Reshaping a minibinder against dTDP-4-dehydrorhamnose 3,5-epimerase

The target is dTDP-4-dehydrorhamnose 3,5-epimerase from Candidatus Pelagibacterales, an enzyme of rhamnose biosynthesis. The site is a surface of strands and adjoining loops, where lysines and an arginine surround several hydrophobic side chains.

Target sequence: MKIYKTKLKDLLIIKQKNNIDRRGSLREIFNKKVFGSNKFVFEYCTTSKKNALRGFHFQKKFQQAKYVSVLKGKILDVVVDLRKNSKTFGKCFKIILSDKNATSLFIPEGFGHAYYSFDKINIVYYKLSNYYKPKFEGGINVNDRHINIRWPKKNFTLSKKDRKLKSFTEFCKSQKSL

Starting binder, a helical protein of 69 residues: MNKEKVKKALKNYTIEELEYLLEDLEADDDNVFYIVFDGDAGEIEKYLEDPDNLKQLIELVKEAIKEKQ

Folding the sequences together gives this model.
């Protein structure tokens, strides 16, 4: 696997090799020997239907770095830099991740994370640097006019909780940064 | 950045993805959409700092859309 830097400090693109034969495919999603020192302590996956959108999510305390991989399907992964004193505060990064492009995204602590689901079935796998702490959940509305993401569809499916997330302006007034 | 590398990478995109990329490249905003290709992501970022290179990429994406229609 190969690791590429981005303009957003410590946000990394990880490209994997798909080994394909007539039985299917095999790829190494994560290799600590190559990726280096990072303490992932918690893992989960999501299954999302076509047009499902999740986010923007972050954890206010016990912040989570996220290693995001698509086991099956295709997503538009979108992150926003919310880090204290970041030169790129409020900047967004967008990438298509899929099982076919064999690409993962490493999202450092202090980012908001969202994804839109293209395929009928999308399985997204996470390695996280901190345990889930529901009382410290936070987020930003995906329709926020300052962040202003152009999603592939306007009629996407959100959870009730994600529909009620605060604006970027409200986030900046209440806590300024992560 | 090699024009042929970009063309090769764009072949791996669907027409829907290329149309989305085209809209993003033509948008008047600071958001960044990355093309997944064989190479350093910093190469494409440096390439796109030149407005003439951005225009060239837009034309390559339009060509890729046309070839898939």
């Amino acid at each position: 696997m190969k690791i590429y830097k981005t303009k957003l400090k410590d946000l990394l693109i990880i490209k994997q090799k798909n080994n394909i034969d007539r039985r299917g495919s095999l790829r190494e999603i994560f290799n600590k020997k190559v990726f280096g020192s990072n303490k992932f302590v918690f893992e989960y996956c999501t299954t999302s239907k076509k047009n499902a959108l999740r986010g923007f999510h972050f954890q206010k305390k016990f912040q989570q770095a996220k290693y995001v991989s698509v086991l099956k399907g295709k997503i538009l992964d979108v992150v926003v830099d919310l880090r204290k004193n970041s030169k790129t505060f409020g900047k967004c990064f967008k990438i298509i991740l899929s099982d076919k492009n064999a690409t993962s995204l490493f999202i450092p602590e202090g980012f908001g994370h969202a994804y839109y689901s293209f395929d009928k079935i999308n399985i997204v796998y996470y390695k996280l640097s901190n345990y889930y702490k529901p009382k410290f959940e936070g987020g930003i509305n995906v329709n926020d006019r300052h962040i202003n993401i152009r999603w592939p569809k306007k009629n996407f499916t959100l959870s009730k909780k994600d529909r009620k997330l605060k604006s970027f302006t409200e986030f900046c007034k209440s806590q300024k940064s992560l | 950045m090699n024009k042929e590398k970009v063309k090769k990478a764009l072949k791996n995109y669907t027409i829907e993805e290329l149309e989305y990329l085209l809209e993003d490249l033509e948008a008047d905003d600071d958001n960044v959409f990355y093309i997944v290709f064989d190479g350093d992501a910093g190469e494409i970022e440096k390439y796109l700092e030149d407005p003439d290179n951005l225009k060239q990429l837009i034309e390559l994406v339009k060509e890729a859309i046309k070839e898939k229609q």

All structures and outcomes here are computed, so they are plausible predictions that no measurement has verified. Each variant changes the binder and is compared with the template, the best design up to that point.

1. How would you describe the predicted impact of D38Y on binding? Negative, most likely. The binder's loop residue Asp38 forms a salt bridge with the target's Lys15, and with tyrosine there the model finds no reliable placement for the binder. Trading a small anion for a neutral ring probably removes a useful attraction. The starting design remains the template.

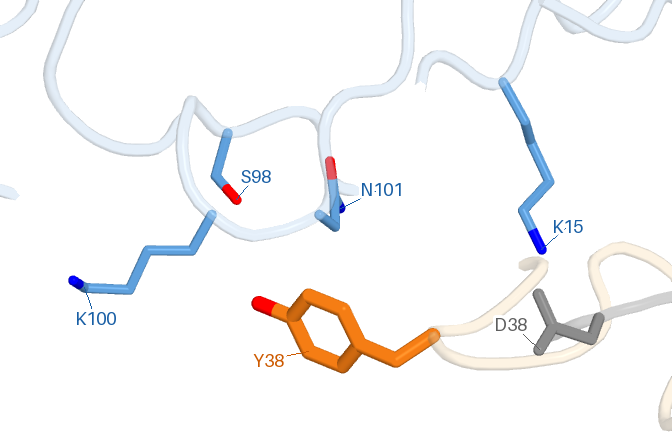
D38Y near the target's Lys15, overlaid on the earlier pose, with the old side chain gray, the new one orange and target residues blue. In every panel, a dashed line is a polar contact in that particular model; the text goes by what most predictions agree on, which may be fewer bonds.

2. Does the A9V+D29N+V32E variant hold on to the target more tightly? Seemingly not; its predicted grip loosens. The binder's Ala9 has no lasting contact, while its Asp29 and Val32 only graze the target's Arg150 and Lys94, respectively. The variant docks uncertainly, which such faint contacts do not explain, and it is dropped.

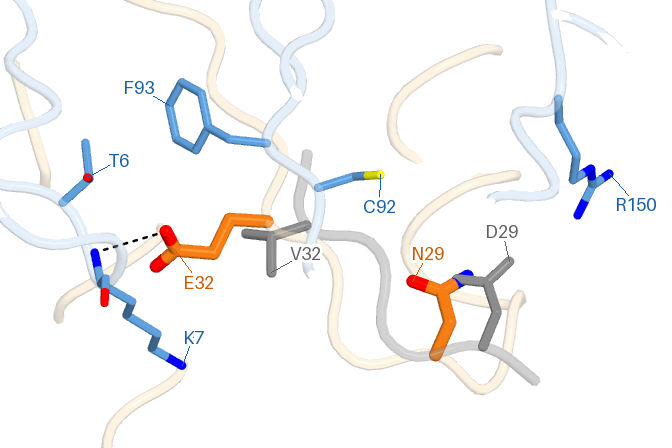
V32E and D29N near the target's Lys7, Phe93 and Arg150.

3. Relative to the template, is the N31D variant a tighter or a looser binder? Looser, by prediction. Asn31, in the binder's third helix, brushes the target's Lys94. An acid might be expected to pair with that lysine, yet no dependable complex emerges to show what it does. The template keeps asparagine.

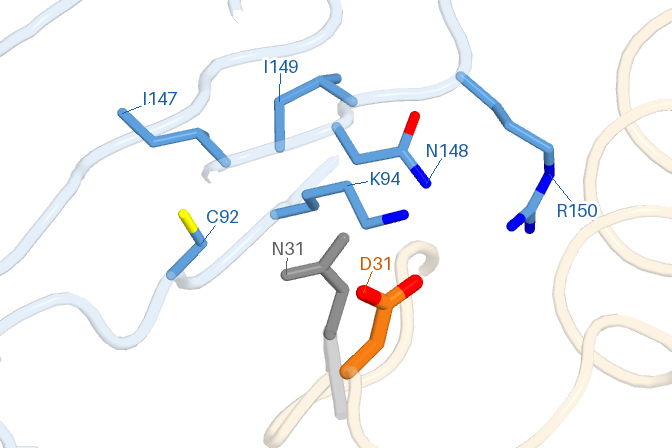
N31D near the target's Cys92, Lys94 and Arg150.

4. What is the expected impact of Y20E+D29E+F37V on binding? Negative, most likely. Tyr20, in the binder's second helix, lies against the target's Leu76, Arg150 and Pro152 and hydrogen bonds to the Arg150 backbone. The binder's Phe37 makes a backbone hydrogen bond to the target's Lys15, and its Asp29 is peripheral. The variant has no convincing pose and is discarded. Putting a charge in place of a packed ring is the likeliest cause, though it is not tested alone.

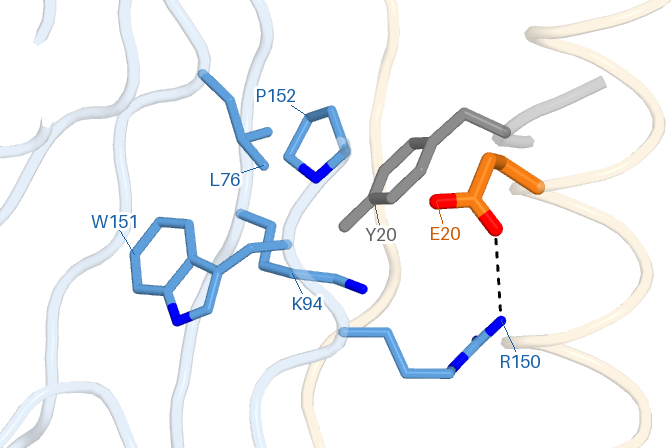
Y20E beside the target's Leu76, Arg150 and Pro152.

5. Does the I35N+G39A+A41P variant grip the target more tightly? Seemingly yes, according to the model. In the binder's third helix, Ile35 has no stable partner, whereas Asn35 rests on the target's Asn101. In the fourth, Ala41 skims the target's Lys5 and Ile13, whereas Pro41 packs against its Tyr4 and Ile13. Binder position 39 stays marginal. A polar partner for an amide and a compact ring on a hydrophobic patch could each help. All three changes enter the template.

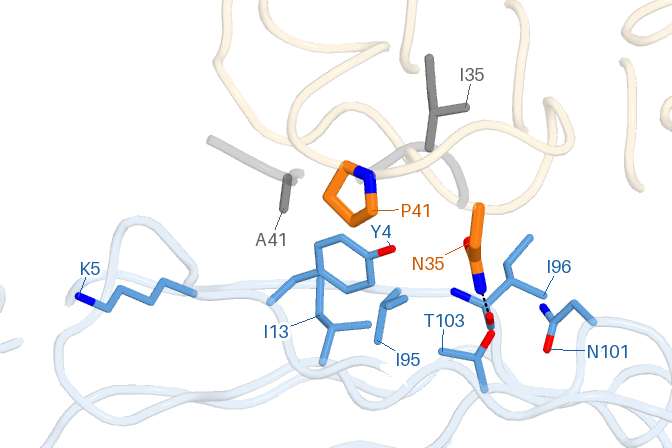
I35N and A41P near the target's Tyr4, Ile13 and Asn101.

6. Is the Y13Q+Y20I+E23T variant predicted to bind more tightly or more loosely? Much more loosely. The binder's Tyr13 leans on the target's Lys74, and its Tyr20 covers the target's Leu76, Arg150, Trp151 and Pro152 while hydrogen bonding to Lys94 and the Arg150 backbone. The binder's Glu23 hardly makes contact. Losing both rings plausibly explains why the variant cannot be placed reliably. The template stands.

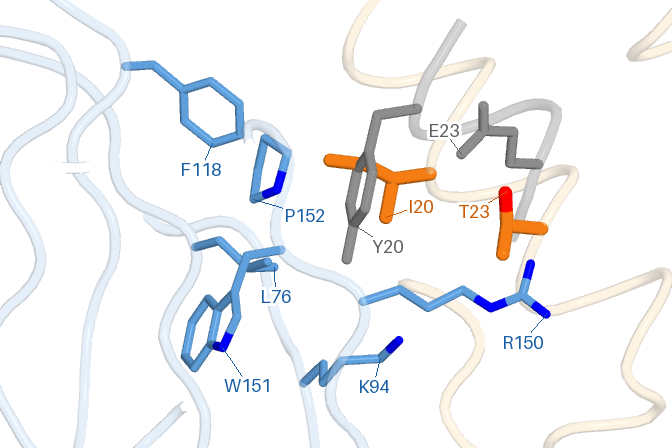
Y20I and E23T near the target's Leu76, Arg150 and Pro152.

7. How would you describe the modelled effect of D24E on binding? Positive, most likely. Asp24, in the binder's second helix, forms salt bridges with the target's Lys94 and Arg150. Glutamate keeps them and also packs along that arginine. The extra methylene seems to add reach and contact without sacrificing charge. Glu24 is carried forward.

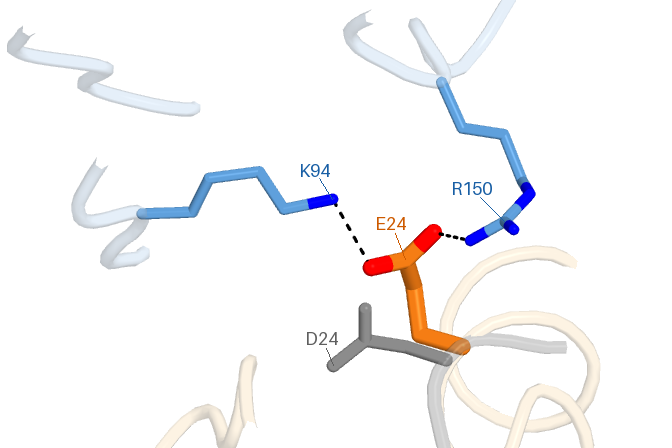
D24E with the target's Lys94 and Arg150.

8. Does the E24D+Y34V+N35V variant hold the target more firmly? Seemingly not; the computed grip weakens. The binder's Asp24 retains Lys94 on the target but loses Arg150. Its Val34 touches the target's Ile96 instead of Ile13 and Phe93, which the tyrosine covers. Its Val35 still packs on the target's Ile95 but cannot make asparagine's hydrogen bond to the Ile96 backbone. Any of these losses could matter, and the variant is set aside.

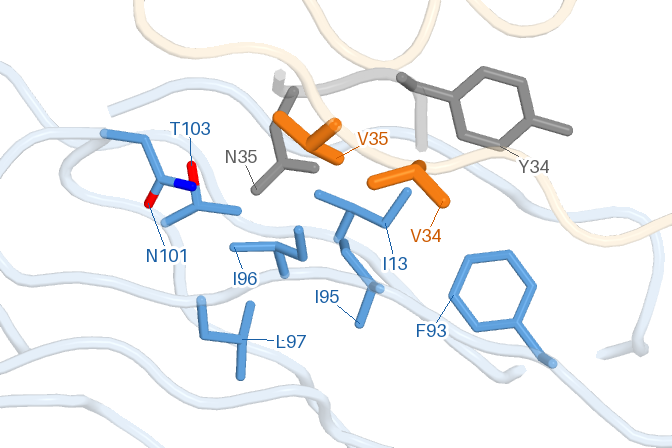
N35V and Y34V near the target's Ile13, Phe93, Ile95 and Ile96.

9. Relative to the template, is Y20I+D30E+N31R tighter or looser? Far looser, the model predicts, and without a trustworthy pose. The binder's Asp30 and Asn31 only brush the target, so the main contact at stake is binder Tyr20 on the target's patch around Leu76 and Pro152. Isoleucine lacks its flat face and hydroxyl, and an arginine near the target's Lys94 may add repulsion. Nothing is kept.

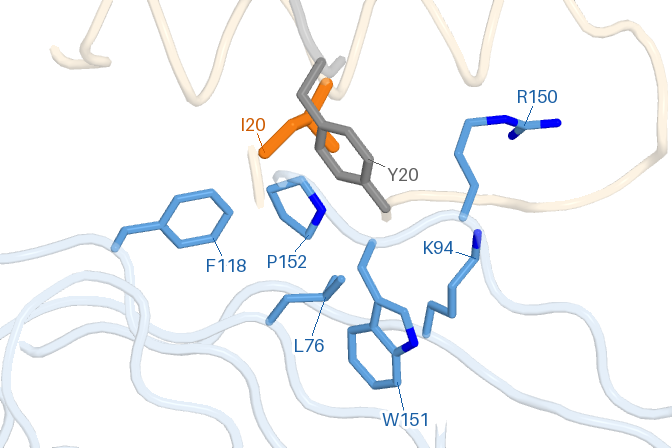
Y20I overlaid on the earlier pose, near the target's Leu76, Arg150 and Pro152.

10. What is the predicted impact of N31D on the current template's binding? Negative, most likely. The binder's Asp31 packs against the target's Phe93 and Lys94, which asparagine at most grazes, but forms no salt bridge. Elsewhere the binder's Asn12, Phe33 and Asp38 lose their links to the target's Lys74, Ile96 and Lys15, respectively. The new packing apparently does not repay those losses, so Asn31 stays.

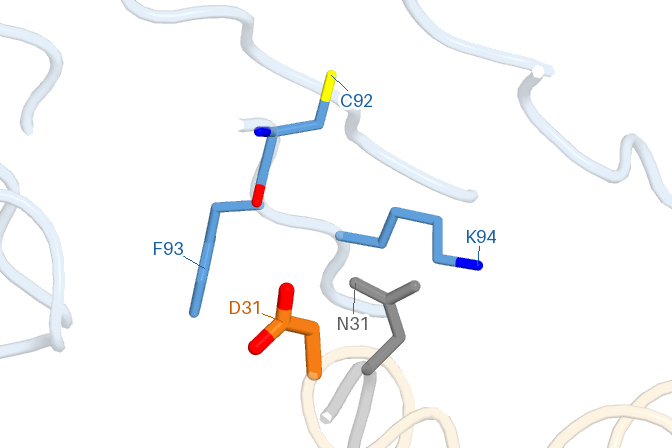
N31D beside the target's Cys92, Phe93 and Lys94.

11. Does the T14S+E17A+L48K variant cling more tightly? Seemingly yes, and by a large predicted margin. Glu17, in the binder's second helix, pairs with the target's Lys74 but also sits near its like-charged Asp119. Alanine gives up the salt bridge and the repulsion while still packing on the target's Lys74 and Phe118. The binder's Ser14 makes only faint contact and its Lys48 none that lasts. Its Asn12 and Tyr13 now engage the target's Asn101, and its Leu21 the target's Ile96, though some contacts with Lys74 and Arg150 fade. Relief of repulsion is an attractive explanation, but E17A is not isolated. This variant becomes the template.

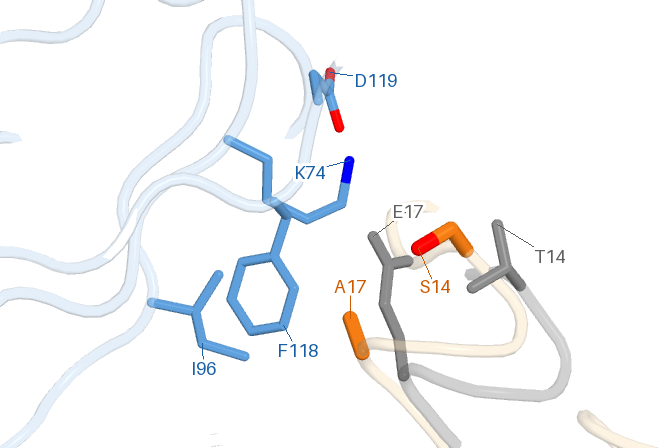
E17A and T14S near the target's Lys74, Phe118 and Asp119.

12. Is the Y20M variant expected to be a tighter or a looser binder? Much looser. The binder's Tyr20 packs on the target's Leu76 and Pro152 and hydrogen bonds to its Arg150 backbone; with methionine, docking becomes unreliable. As this change comes alone, it suggests that a greasy side chain is not enough, and that the rigid ring, the hydroxyl or both are needed. Tyrosine stays.

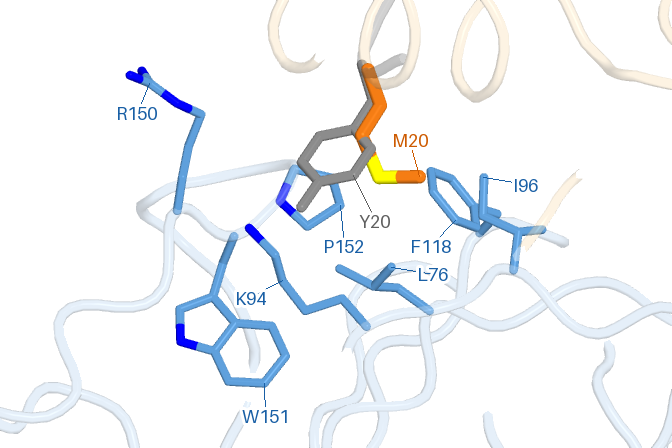
Y20M overlaid on the earlier pose, near the target's Leu76, Arg150 and Pro152.

13. How would you describe the predicted impact of N31D on binding at this stage? Positive, most likely. Where the binder's Asn31 merely rests on the target's Lys94, Asp31 forms a salt bridge with it, hydrogen bonds to its backbone and packs on neighboring Phe93. The binder's Glu24 gives up that lysine, and its Tyr20 and Glu45 lose polar contacts, while its Tyr13 and Tyr34 gain packing. The same change fares worse in variants 3 and 10, so the acid seems to pay only when the surrounding design lets it pair. Asp31 joins the template.

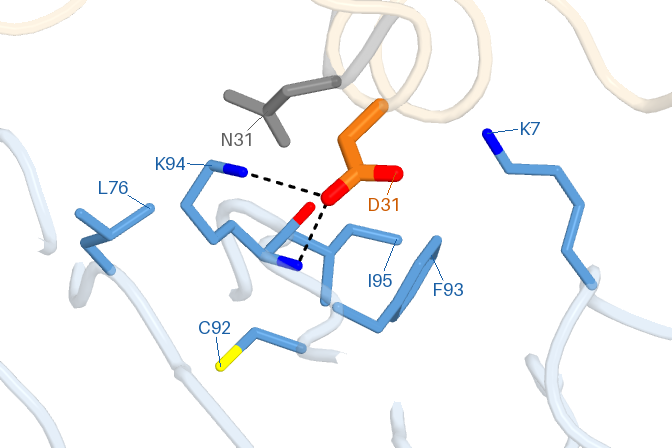
N31D with the target's Phe93, Lys94 and Ile95.

14. Does the Y13W+S14H+Y34I variant hold on more tightly? Seemingly not; its predicted grip loosens greatly. The pose shifts. The binder's Trp13 keeps the target's Ile96 but lacks tyrosine's packing on Lys74 and hydrogen bond to Asn101. Its Ile34 no longer reaches the target's Thr6, Ile13 and Phe93, and its His14 finds no partner. Both tyrosines look well matched to their sites, though their contributions cannot be separated here. The template is unchanged.

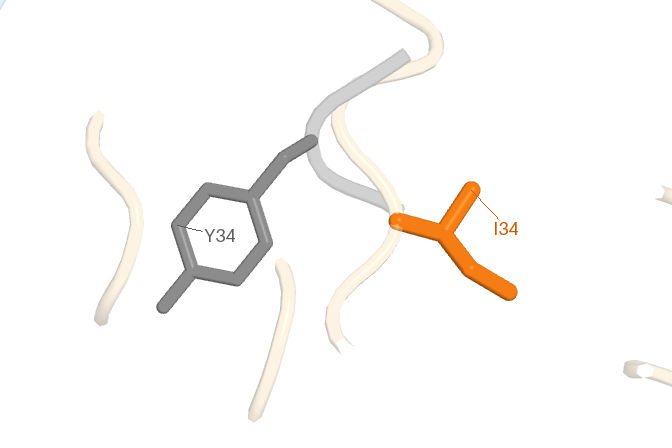
Y34I, with the old binder laid onto the new pose and no target residue close enough to draw.

15. Compared with the template, is D29K+D30E+D38S tighter or looser? Far looser, as modelled. The binder's Asp29, Asp30 and Asp38 pair with the target's Lys94, Lys7 and Lys15, respectively. After the changes, its Lys29 faces the like charge of the target's Arg150, its Glu30 has no steady partner and its Ser38 scarcely reaches the lysine. Stripping salt bridges from so basic a surface probably explains the decline. The aspartates stay.

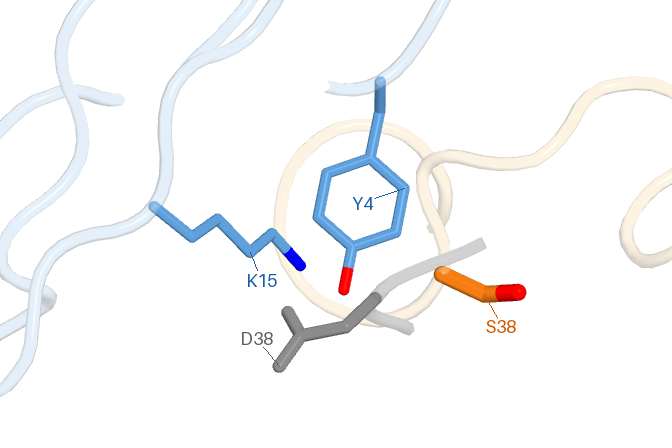
D38S near the target's Tyr4 and Lys15.

16. What is the expected effect of E16W+D38M+A39L on binding? Strongly negative, most likely. The binder's Trp16 spreads over the target's Lys50, Asn51, Tyr116, Phe118 and Lys153, but forfeits glutamate's salt bridge with Lys50. Its Met38 packs on the target's Tyr4 and Ile13 but loses Lys15, and its Leu39 makes no lasting contact. The binder's hold on the target's Asn101 also slips. Added hydrophobic contact seems a poor trade for these polar links, and the variant is discarded.

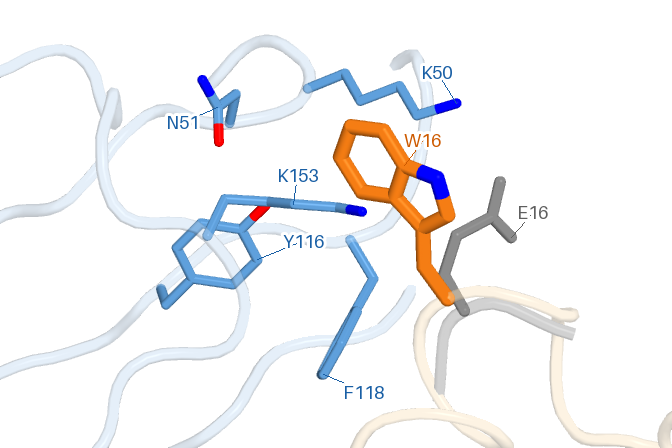
E16W among the target's Lys50, Tyr116, Phe118 and Lys153.

17. Does the Y13R variant grip the target more tightly? Seemingly not; the predicted grip is far weaker. The binder's loop residue Tyr13 packs on the target's Lys74 and Ile96 and hydrogen bonds to its Asn101. With arginine, the model settles on no dependable pose. Since variants with glutamine or tryptophan here also fare badly, tyrosine's shape and hydroxyl probably matter beyond any charge repulsion. Tyr13 is retained.

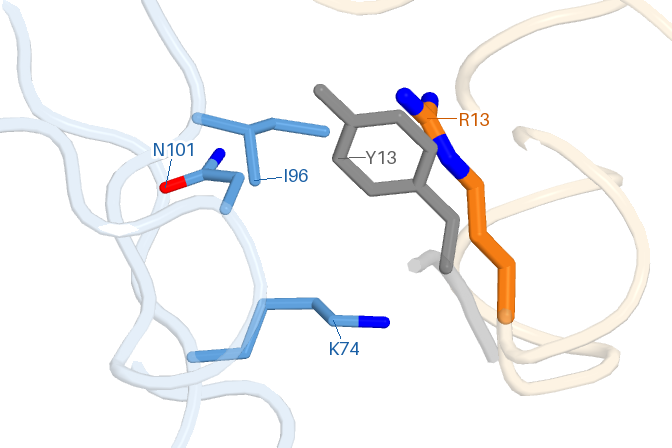
Y13R near the target's Lys74, Ile96 and Asn101.

18. Relative to the template, is the D40W variant a tighter or a looser binder? Looser, by prediction. The binder's loop residue Asp40 hydrogen bonds to the backbone of the target's Lys5, whereas tryptophan only skims that lysine and Tyr4. The binder's Asp31 also loses its salt bridge, and its Asn35 and Asp38 some packing, despite gains elsewhere. A small acceptor seems to suit this spot better than a bulky ring, so Asp40 stays.

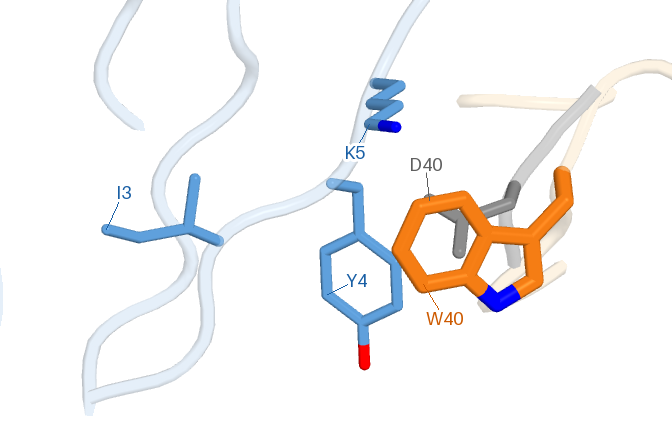
D40W near the target's Tyr4 and Lys5.

The best design overall is variant 13, which carries T14S+E17A+D24E+N31D+I35N+G39A+A41P+L48K. It is predicted to bind far better than the starting design, with a confidently modelled interface.

Final sequence: MNKEKVKKALKNYSIEALEYLLEELEADDDDVFYNVFDADPGEIEKYKEDPDNLKQLIELVKEAIKEKQ

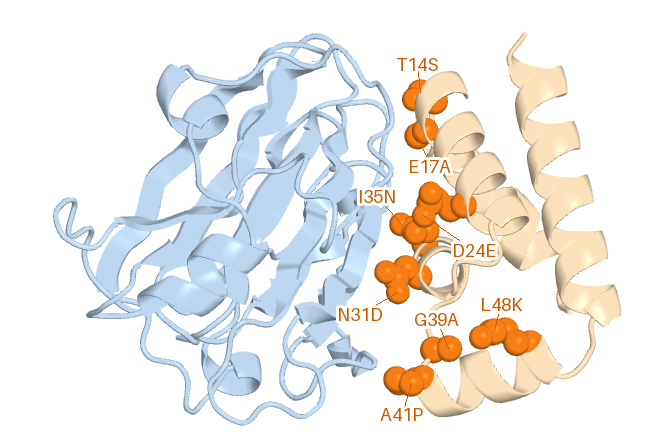
The whole final complex, with the target pale blue, the binder pale orange and side chains that differ from the start as orange spheres.

For this target, the predictions favor a binder with tyrosines on the hydrophobic patches and acids facing the basic side chains. The binder's Tyr20 covers the target's Leu76 and Pro152, and its Tyr13 spans the target's Lys74, Ile96 and Asn101; changing either alone is very costly in the model. The binder's Tyr34, on the target's Ile13 and Phe93, also looks worth keeping, though it is only changed in combination.

The favored acids are the binder's Glu24 for the target's Arg150, Asp38 for Lys15, Asp40 for the Lys5 backbone, and Asp31 for Lys94, provided the rest of the design lets that pair form. Grouped changes give weaker support to the binder's Glu16, Asp29 and Asp30, to a small neutral residue at 17, to asparagine at 35 for hydrogen bonding to the target's backbone, and to proline at 41.

The predictions argue against replacing the tyrosines, swapping paired acids for bulky hydrophobic residues, and bringing positive charge toward this basic surface. They also suggest keeping acids away from the target's Asp119.